# A nanobody against an AttH domain-containing protein

Let's begin with one valine. It sat on a strand of our target, an AttH domain-containing protein from Actinomycetes, where the nanobody's CDR2 and CDR3 loops met. The structures and binding effects that follow were computed, so take them as plausible estimates rather than measurements.

The target sequence: MGTGYFPMFGDAKYSNYEYALPTVDTYGTLTLGGRAEKVRGQSWVDRQWGPLPDLFTGDASWSWMNLNLSNGDKVSVWNQKYGDKKNNFATILKPDGTQTVTEATLTPDEATRWTSPATGKSYPTRWKVTIPGEDAKLNVTVYAKDQELTVPTPGYEGSAAINGTYDHRPVTGTTYIELTNGQ

The starting nanobody: QVQLVESGGGLVQAGDSLRLSCAASGRTLSGYAPAWFRQAPGKEREFVAAIDSILDRTYYADSVRGRFTISKDNAKNTVNLRMNSLKSEDTAIYYCAAGRKFPFNIDKQAPYMDYWGQGTQVTVSS

The two are predicted to dock like this:
């Protein structure tokens, strides 16, 4: 899955390479509180490499979500910003192996922001995802507010539930959310 | 709704250049991937050139690569096709198209076009 590469922030100087394996059948044993349980599910594996601006001193930020929809579609959504530069798109893998790239927008619900007591960083806990090319309007709600990771730098790395419409049909799903630099 | 209108077609001699223009109205081409297709008499419509506005890359059919150049003018809301070194086999009706989705397999781009122009005739005499 993926375009092979894309310009981060719409800037060819920051072209990054990426591939994703969004449907990896996963099984094993999970031990919680001394109790072993057999589990199964799916994993999303991706790898990305390439040049980026200095994330500690620059105006670079992004929101990323890996939507796993009930219709079988796998959607990687980026909204990227660096100063005046941006790149807002989705890569869509359908069950038949068809892949497309299209415009997509991640819109935070600012009234839902949670402020981390550990870092003072503020993160929206509800989002809307809009993908006009799929007639998609999706609501995203984090499963828990406190899903911040603080190393190597503070950022939001959490899971969330999806519901809404996609291709004129109701859908549900799950996603991972990655927010950088105060998104 | 987007309405697409091609212009700049005509009769030329082999080796000549032409510039086709496609004006969009109704809404902007922002968020759309523009493309040019062509159809020769008795043949199926075929891909000529496209712009992936998200990745900022251009794509060309092998038969036109190095001779044709696609460009987009967002201020004028137009898409252009500069055709150099024209050959008799370039004779066709040329169609402007635009779609919201850009497929990874460019050979299968036609089904992703949401809007089509009515076409402009290009005739290349030997």
């Amino acid at each position: 899955m993926g375009t092979g590469y894309f310009p981060m922030f719409g800037d060819a100087k920051y072209s990054n390479y990426e591939y994703a394996l969004p449907t990896v059948d996963t099984y094993g044993t999970l031990t919680l509180g001394g109790r072993a349980e057999k589990v199964r599910g799916q994993s999303w594996v991706d790898r990305q490499w390439g040049p980026l601006p200095d994330l500690f001193t620059g105006d670079a930020s992004w929101s990323w979500m890996n939507l796993n929809l009930s219709n079988g579609d796998k959607v990687s959504v980026w909204n990227q910003k660096y100063g005046d530069k941006k790149n807002n798109f989705a890569t869509i893998l359908k069950p038949d192996g068809t892949q497309t790239v299209t415009e997509a927008t991640l819109t935070p619900d600012e009234a839902t922001r949670w402020t981390s007591p550990a870092t003072g960083k503020s993160y929206p806990t509800r989002w809307k995802v809009t993908i006009p090319g799929e007639d998609a309007k999706l609501n995203v709600t984090v499963y828990a507010k406190d899903q911040e990771l603080t190393v190597p730098t503070p950022g939001y790395e959490g899971s969330a539930a999806i519901n809404g419409t996609y291709d004129h049909r109701p859908v549900t799903g799950t996603t991972y959310i990655e927010l950088t630099n105060g998104q | 709704q987007v309405q697409l209108v091609e212009s700049g077609g005509g009769l030329v001699q082999a080796g000549d250049s032409l510039r086709l223009s496609c004006a969009a109205s109704g809404r902007t081409l922002s968020g759309y991937a523009p493309a040019w297709f062509r159809q020769a008499p008795g043949k199926e419509r075929e891909f000529v050139a496209a712009i992936d506005s998200i990745l900022d890359r251009t794509y060309y059919a092998d038969s036109v690569r190095g001779r044709f150049t696609i460009s987009k003018d967002n201020a004028k809301n137009t898409v252009n096709l500069r055709m150099n070194s024209l050959k008799s086999e370039d004779t066709a009706i040329y169609y402007c198209a635009a779609g919201r989705k850009f497929p990874f397999n460019i050979d299968k781009q036609a089904p992703y076009m949401d809007y089509w122009g009515q076409g402009t005739q290009v005739t290349v005499s030997s």

That valine was target Val101. Numbering runs sequentially along each chain, without any antibody scheme. Every edit was made in the nanobody, on the best design so far, which we'll call the reference.

## 1. Leu55Ile

The Leu55Ile variant was predicted to bind far less tightly than the reference, our starting design. In CDR2, Leu55 had rested against target Thr3 and Phe6; with isoleucine, the nanobody could not be placed reliably. Both side chains are hydrophobic, so branching closer to the backbone may have spoiled the fit.

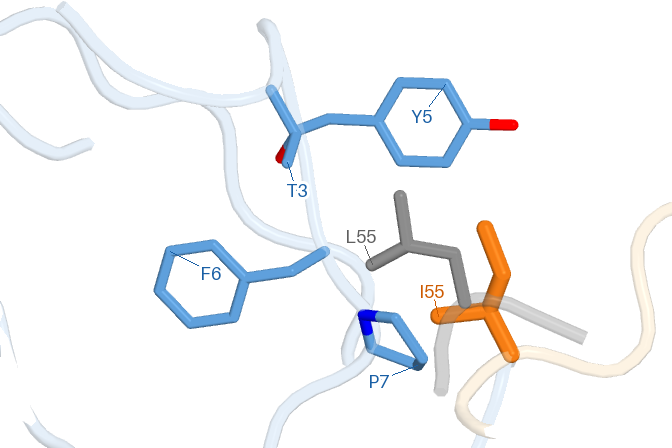
Leu55Ile overlaid on the reference pose, with the old side chain gray, the new one orange, and target Thr3, Tyr5, Phe6 and Pro7 blue. Here and below, any dashes link polar atoms that lie close in one sampled model; the description keeps to bonds found in a majority of the models.

## 2. Arg100Phe

What Arg100Phe did, basically, was sharply reduce predicted binding. This CDR3 arginine had formed a salt bridge with target Glu103, touched Pro132 and Gly133, and hydrogen-bonded through its backbone to Thr102. Phenylalanine gave no trustworthy complex, perhaps because it offered this acidic patch no positive charge.

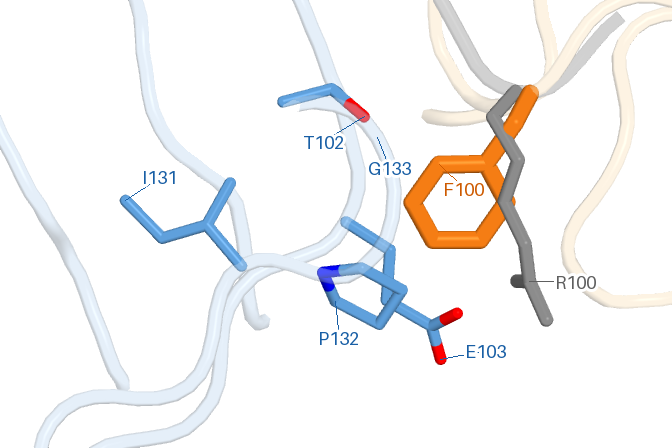
Arg100Phe overlaid on the reference pose, beside target Thr102, Glu103, Pro132 and Gly133.

## 3. Pro103Leu

Next came Pro103Leu, in CDR3, and modelled binding was diminished by it. Proline had only grazed target Gln99 and Thr100, and leucine brushed those and Thr98. Such faint contacts did not explain the loss.

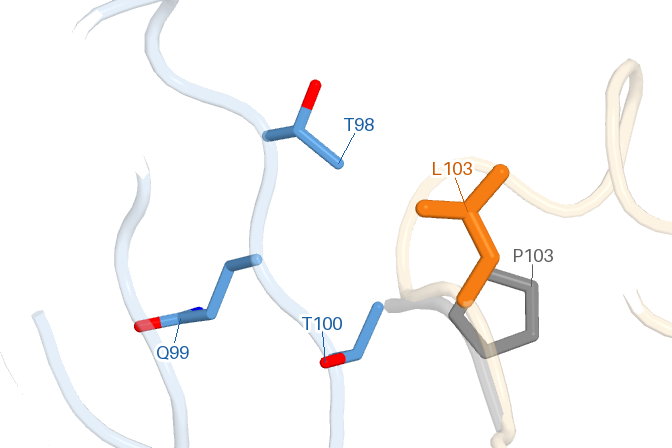
Pro103Leu near target Thr98, Gln99 and Thr100.

## 4. Tyr112Gly

The Tyr112Gly variant was expected to bind much more weakly than the reference. The CDR3 tyrosine had leaned on target Thr100, and with glycine the binding arrangement became uncertain. Removing the ring probably cost that packing and may have loosened the loop.

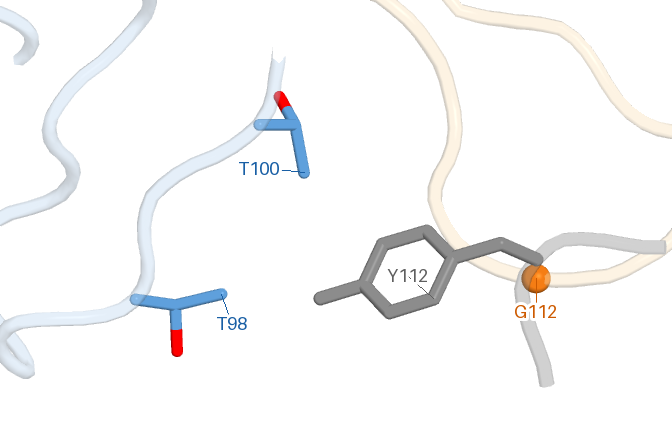
Tyr112Gly overlaid on the reference pose, near target Thr98 and Thr100.

## 5. Arg100Glu

What Arg100Glu did was cut predicted binding severely, leaving no dependable pose. A negative charge replaced the positive one that had paired with target Glu103. Repulsion was plausible, but neutral phenylalanine had also fared badly, so losing arginine may have been enough.

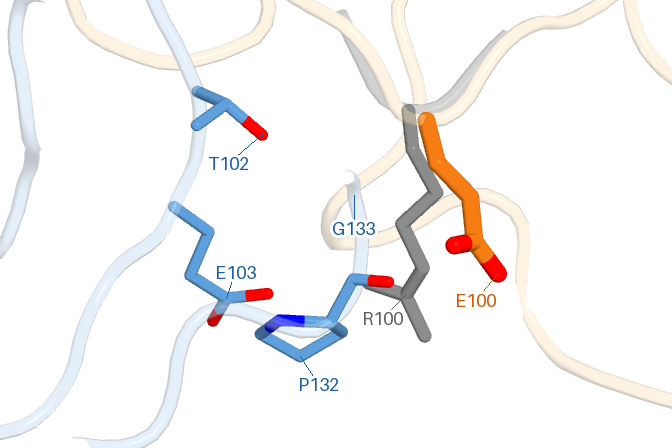
Arg100Glu overlaid on the reference pose, beside target Thr102, Glu103, Pro132 and Gly133.

## 6. Pro103Asn

Then came Pro103Asn, and computed binding was enhanced by it. Like leucine, asparagine merely skimmed target Thr98, Gln99 and Thr100. Elsewhere, binder Ile54 reached target Glu103 and binder Arg57 gained a hydrogen bond to target Thr3, while binder Lys101 left target Thr100. Perhaps a small polar residue let the loop settle in a way that proline and leucine did not. This design became the reference.

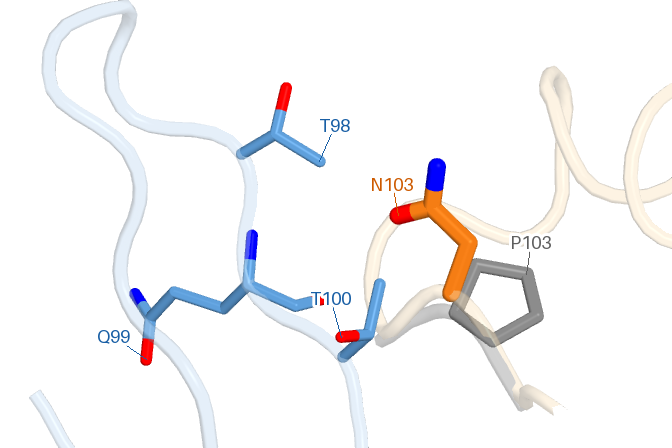
Pro103Asn near target Thr98, Gln99 and Thr100.

## 7. Gly31Ile

The Gly31Ile variant was predicted to bind about as well as the reference. In CDR1, isoleucine packed against target Glu103, which glycine had hardly reached, but binder Arg57 lost its hydrogen bond to target Thr3. The changes may have cancelled out, and glycine stayed.

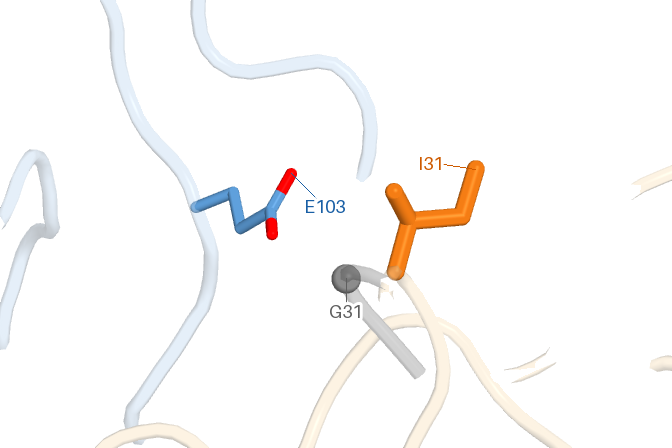
Gly31Ile beside target Glu103.

## 8. Arg57Lys

What Arg57Lys did, basically, was boost predicted binding. The CDR2 arginine had lain against target Thr3 and Tyr5, hydrogen-bonding to Thr3 and the Tyr5 backbone. Lysine kept only the Tyr5 packing, while binder Lys101 gained contact with target Thr102. With hydrogen bonds lost, the contacts offered no clear reason for the improvement. The edit joined Pro103Asn in the reference.

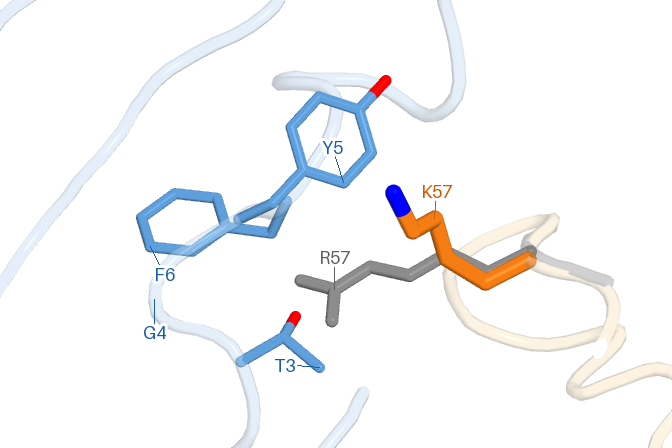
Arg57Lys beside target Thr3, Gly4, Tyr5 and Phe6.

## 9. Asn103Pro

Asn103Pro restored the original proline, and modelled binding was greatly diminished. Asparagine's light touch on target Thr98 through Thr100 gave way to an unreliable complex. Proline's rigid backbone may have been harder to accommodate now that the binder carried Lys57, though the contacts could not establish that.

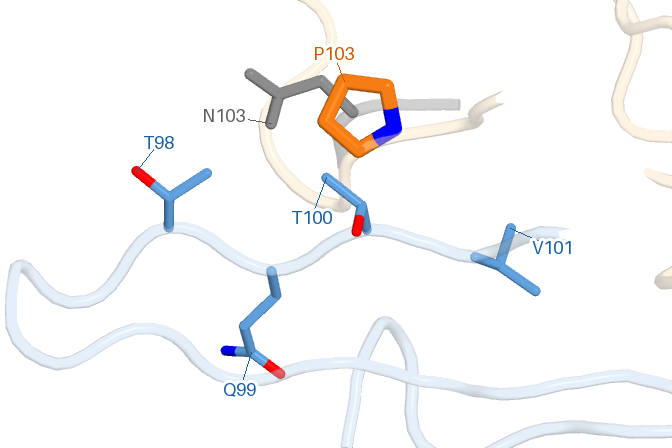
Asn103Pro overlaid on the reference pose, along target Thr98 through Val101.

## 10. Tyr112Asn

The Tyr112Asn variant was expected to bind far less tightly than the reference. Asparagine scarcely reached target Thr100, where tyrosine had packed. Together with the glycine result, this suggested that the position needed a large side chain, possibly an aromatic one.

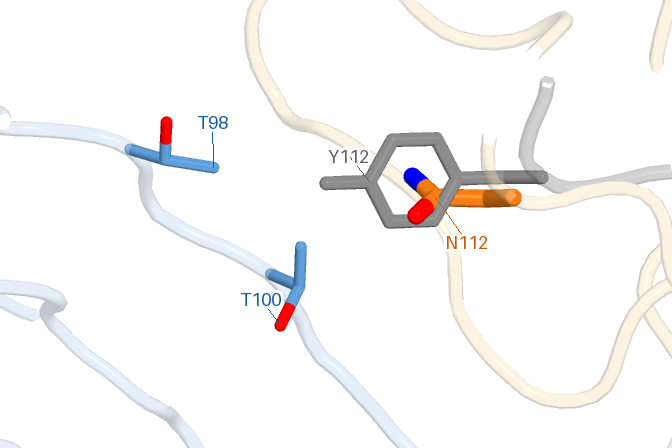
Tyr112Asn near target Thr98 and Thr100.

## 11. Leu55Lys

What Leu55Lys did was reduce computed binding. By now, binder Leu55 nestled among target Phe6, Phe89 and Val101. Lysine instead touched Tyr5 and Phe6 and hydrogen-bonded to the backbone of target Gly2. That bond apparently did not repay the lost hydrophobic packing.

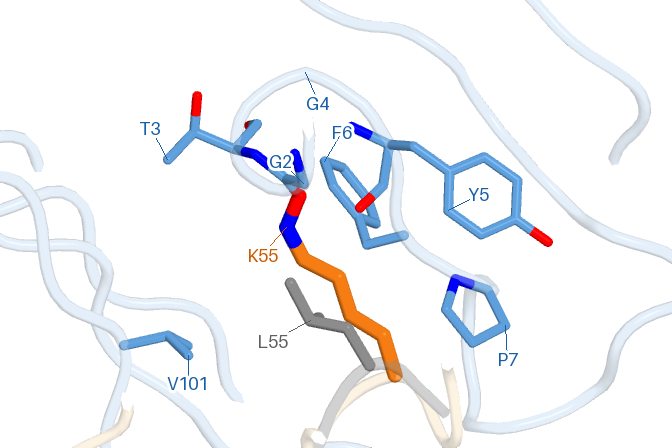
Leu55Lys with target Gly2, Tyr5, Phe6 and Val101.

## 12. Leu55Val

Leu55Val was examined next, and predicted binding fell. Valine traded leucine's contacts with target Phe6, Phe89 and Val101 for Pro7, and binder Lys57 came away from target Tyr5. With isoleucine, lysine and valine all worse, leucine's shape seemed to matter along with its hydrophobicity.

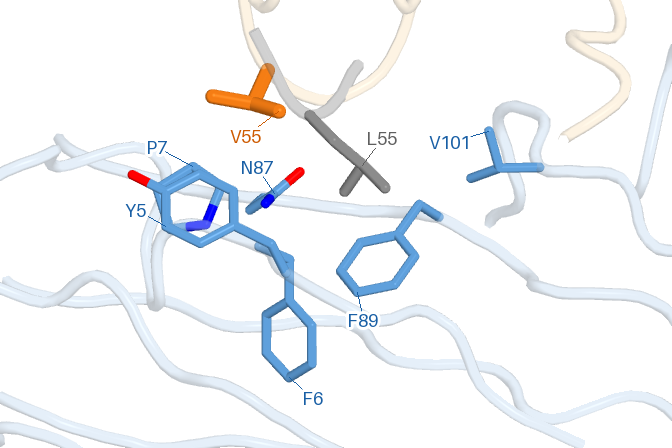
Leu55Val with target Tyr5, Phe6, Pro7, Phe89 and Val101.

## 13. Lys101Tyr

The Lys101Tyr variant was predicted to bind much more weakly than the reference. This CDR3 lysine had lain along target Thr102, Gly133 and Glu134, making a salt bridge with the glutamate. Tyrosine yielded no convincing pose, plausibly because that charge pair was gone.

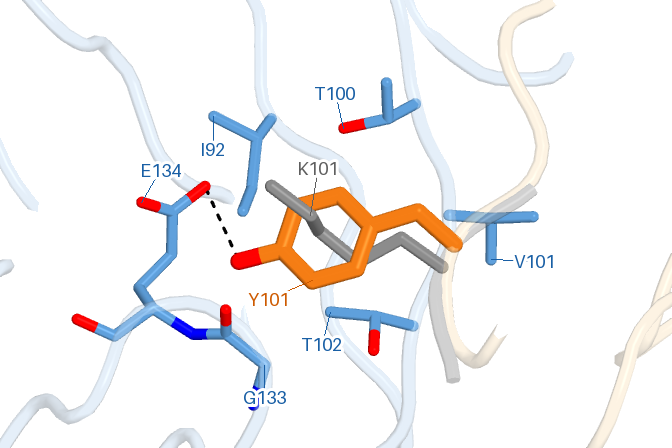
Lys101Tyr overlaid on the reference pose, near target Thr102, Gly133 and Glu134.

## 14. Ile54Trp

What Ile54Trp did, basically, was strengthen modelled binding. In CDR2, tryptophan kept isoleucine's contacts with target Phe89, Val101, Thr102 and Glu103, adding a hydrogen bond to Glu103 and another from its own backbone to target Asn87. Binder Lys57 gained contact with target Thr3, although binder Leu55 and Phe104 lost touch with target Val101 and Thr3, respectively.

A broad ring with a hydrogen-bond donor likely suited this hydrophobic patch and its acidic rim. The edit was carried into the reference.

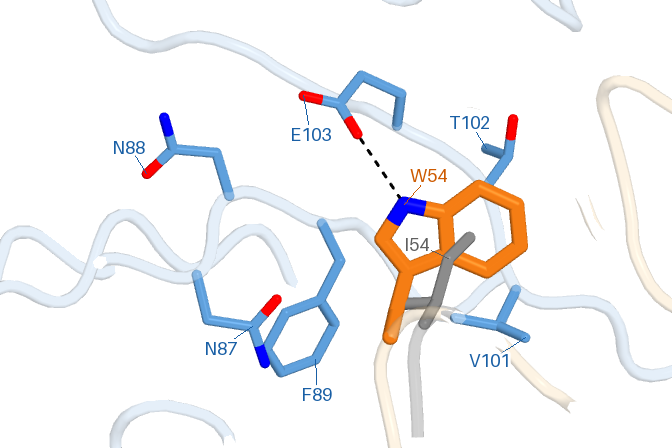
Ile54Trp with target Asn87, Phe89, Val101, Thr102 and Glu103.

## 15. Lys101Asn

Then Lys101Asn was examined, and expected binding dropped steeply. Lysine had still been paired with target Glu134; with asparagine, the nanobody's placement was doubtful. A large and a small neutral residue had now both fared badly, which pointed to the missing charge.

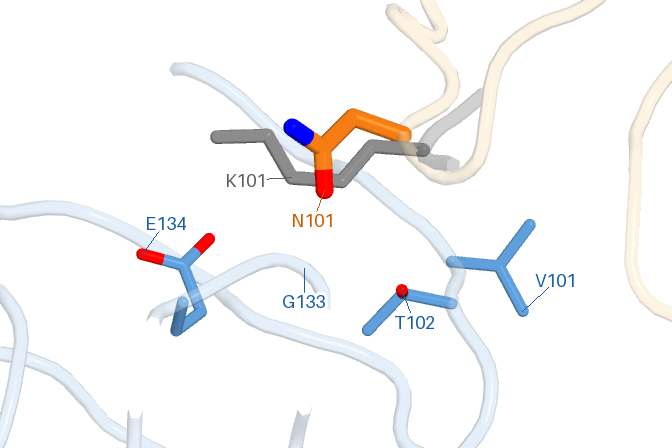
Lys101Asn overlaid on the reference pose, near target Thr102, Gly133 and Glu134.

## 16. Phe104His

The Phe104His variant was predicted to bind far less tightly than the reference. The CDR3 phenylalanine had covered target Gly2, Gln99, Thr100 and Val101. Histidine touched Thr3, Gln99 and Val101 and kept the backbone-to-backbone hydrogen bond with Gln99. Over in CDR2, Leu55 lost target Pro7, while Lys57 and Tyr59 lost target Thr3. The smaller, more polar ring may have sat poorly against the valine and unsettled the neighbouring loop.

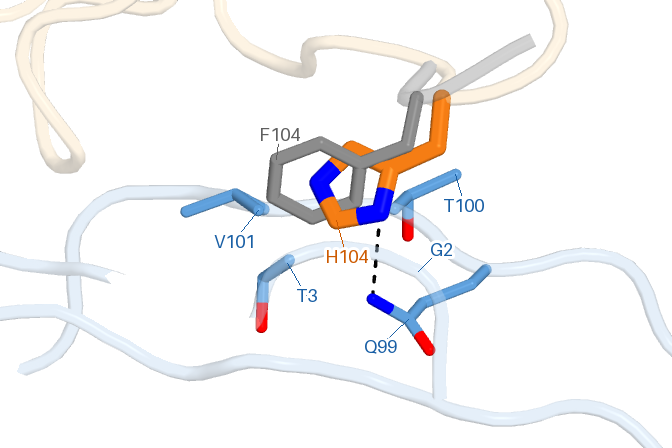
Phe104His with target Gly2, Thr3, Gln99, Thr100 and Val101.

## What this target wants

The best was design 14, carrying Ile54Trp+Arg57Lys+Pro103Asn. It had a confidently modelled interface and was predicted to bind far better than the start.

Its sequence: QVQLVESGGGLVQAGDSLRLSCAASGRTLSGYAPAWFRQAPGKEREFVAAIDSWLDKTYYADSVRGRFTISKDNAKNTVNLRMNSLKSEDTAIYYCAAGRKFNFNIDKQAPYMDYWGQGTQVTVSS

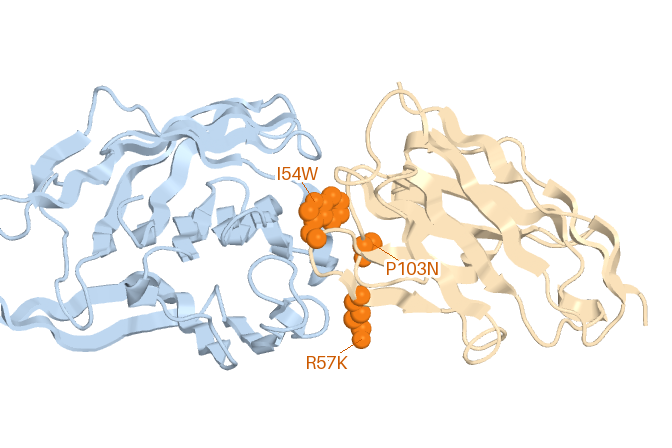
The final complex, with the target pale blue, the binder pale orange, and the Ile54Trp+Arg57Lys+Pro103Asn side chains as orange spheres.

So what should you take away? The predictions favored a CDR3 running along the strand that held our valine, with binder Phe102 and Phe104 bonded backbone to backbone with target Val101 and Gln99. Phe102 was never edited, but position 104 preferred phenylalanine to histidine, 103 preferred asparagine, and 112 seemed to need tyrosine's bulk against target Thr100.

They also favored long, positive side chains facing the target's acids. Binder Lys101 paired with target Glu134, and binder Arg100 with target Glu103 at first and Asp135 in the end. In CDR2, they favored tryptophan at 54 against target Phe89, Val101 and Glu103, leucine at 55 against target Phe6, Pro7 and Phe89, and lysine at 57 beside target Thr3.

The predictions argued against removing the binder's charge at 100 or 101, shrinking 112, putting a polar ring at 104, or using proline or leucine at 103. And at 55, even leucine's close relatives were poor substitutes.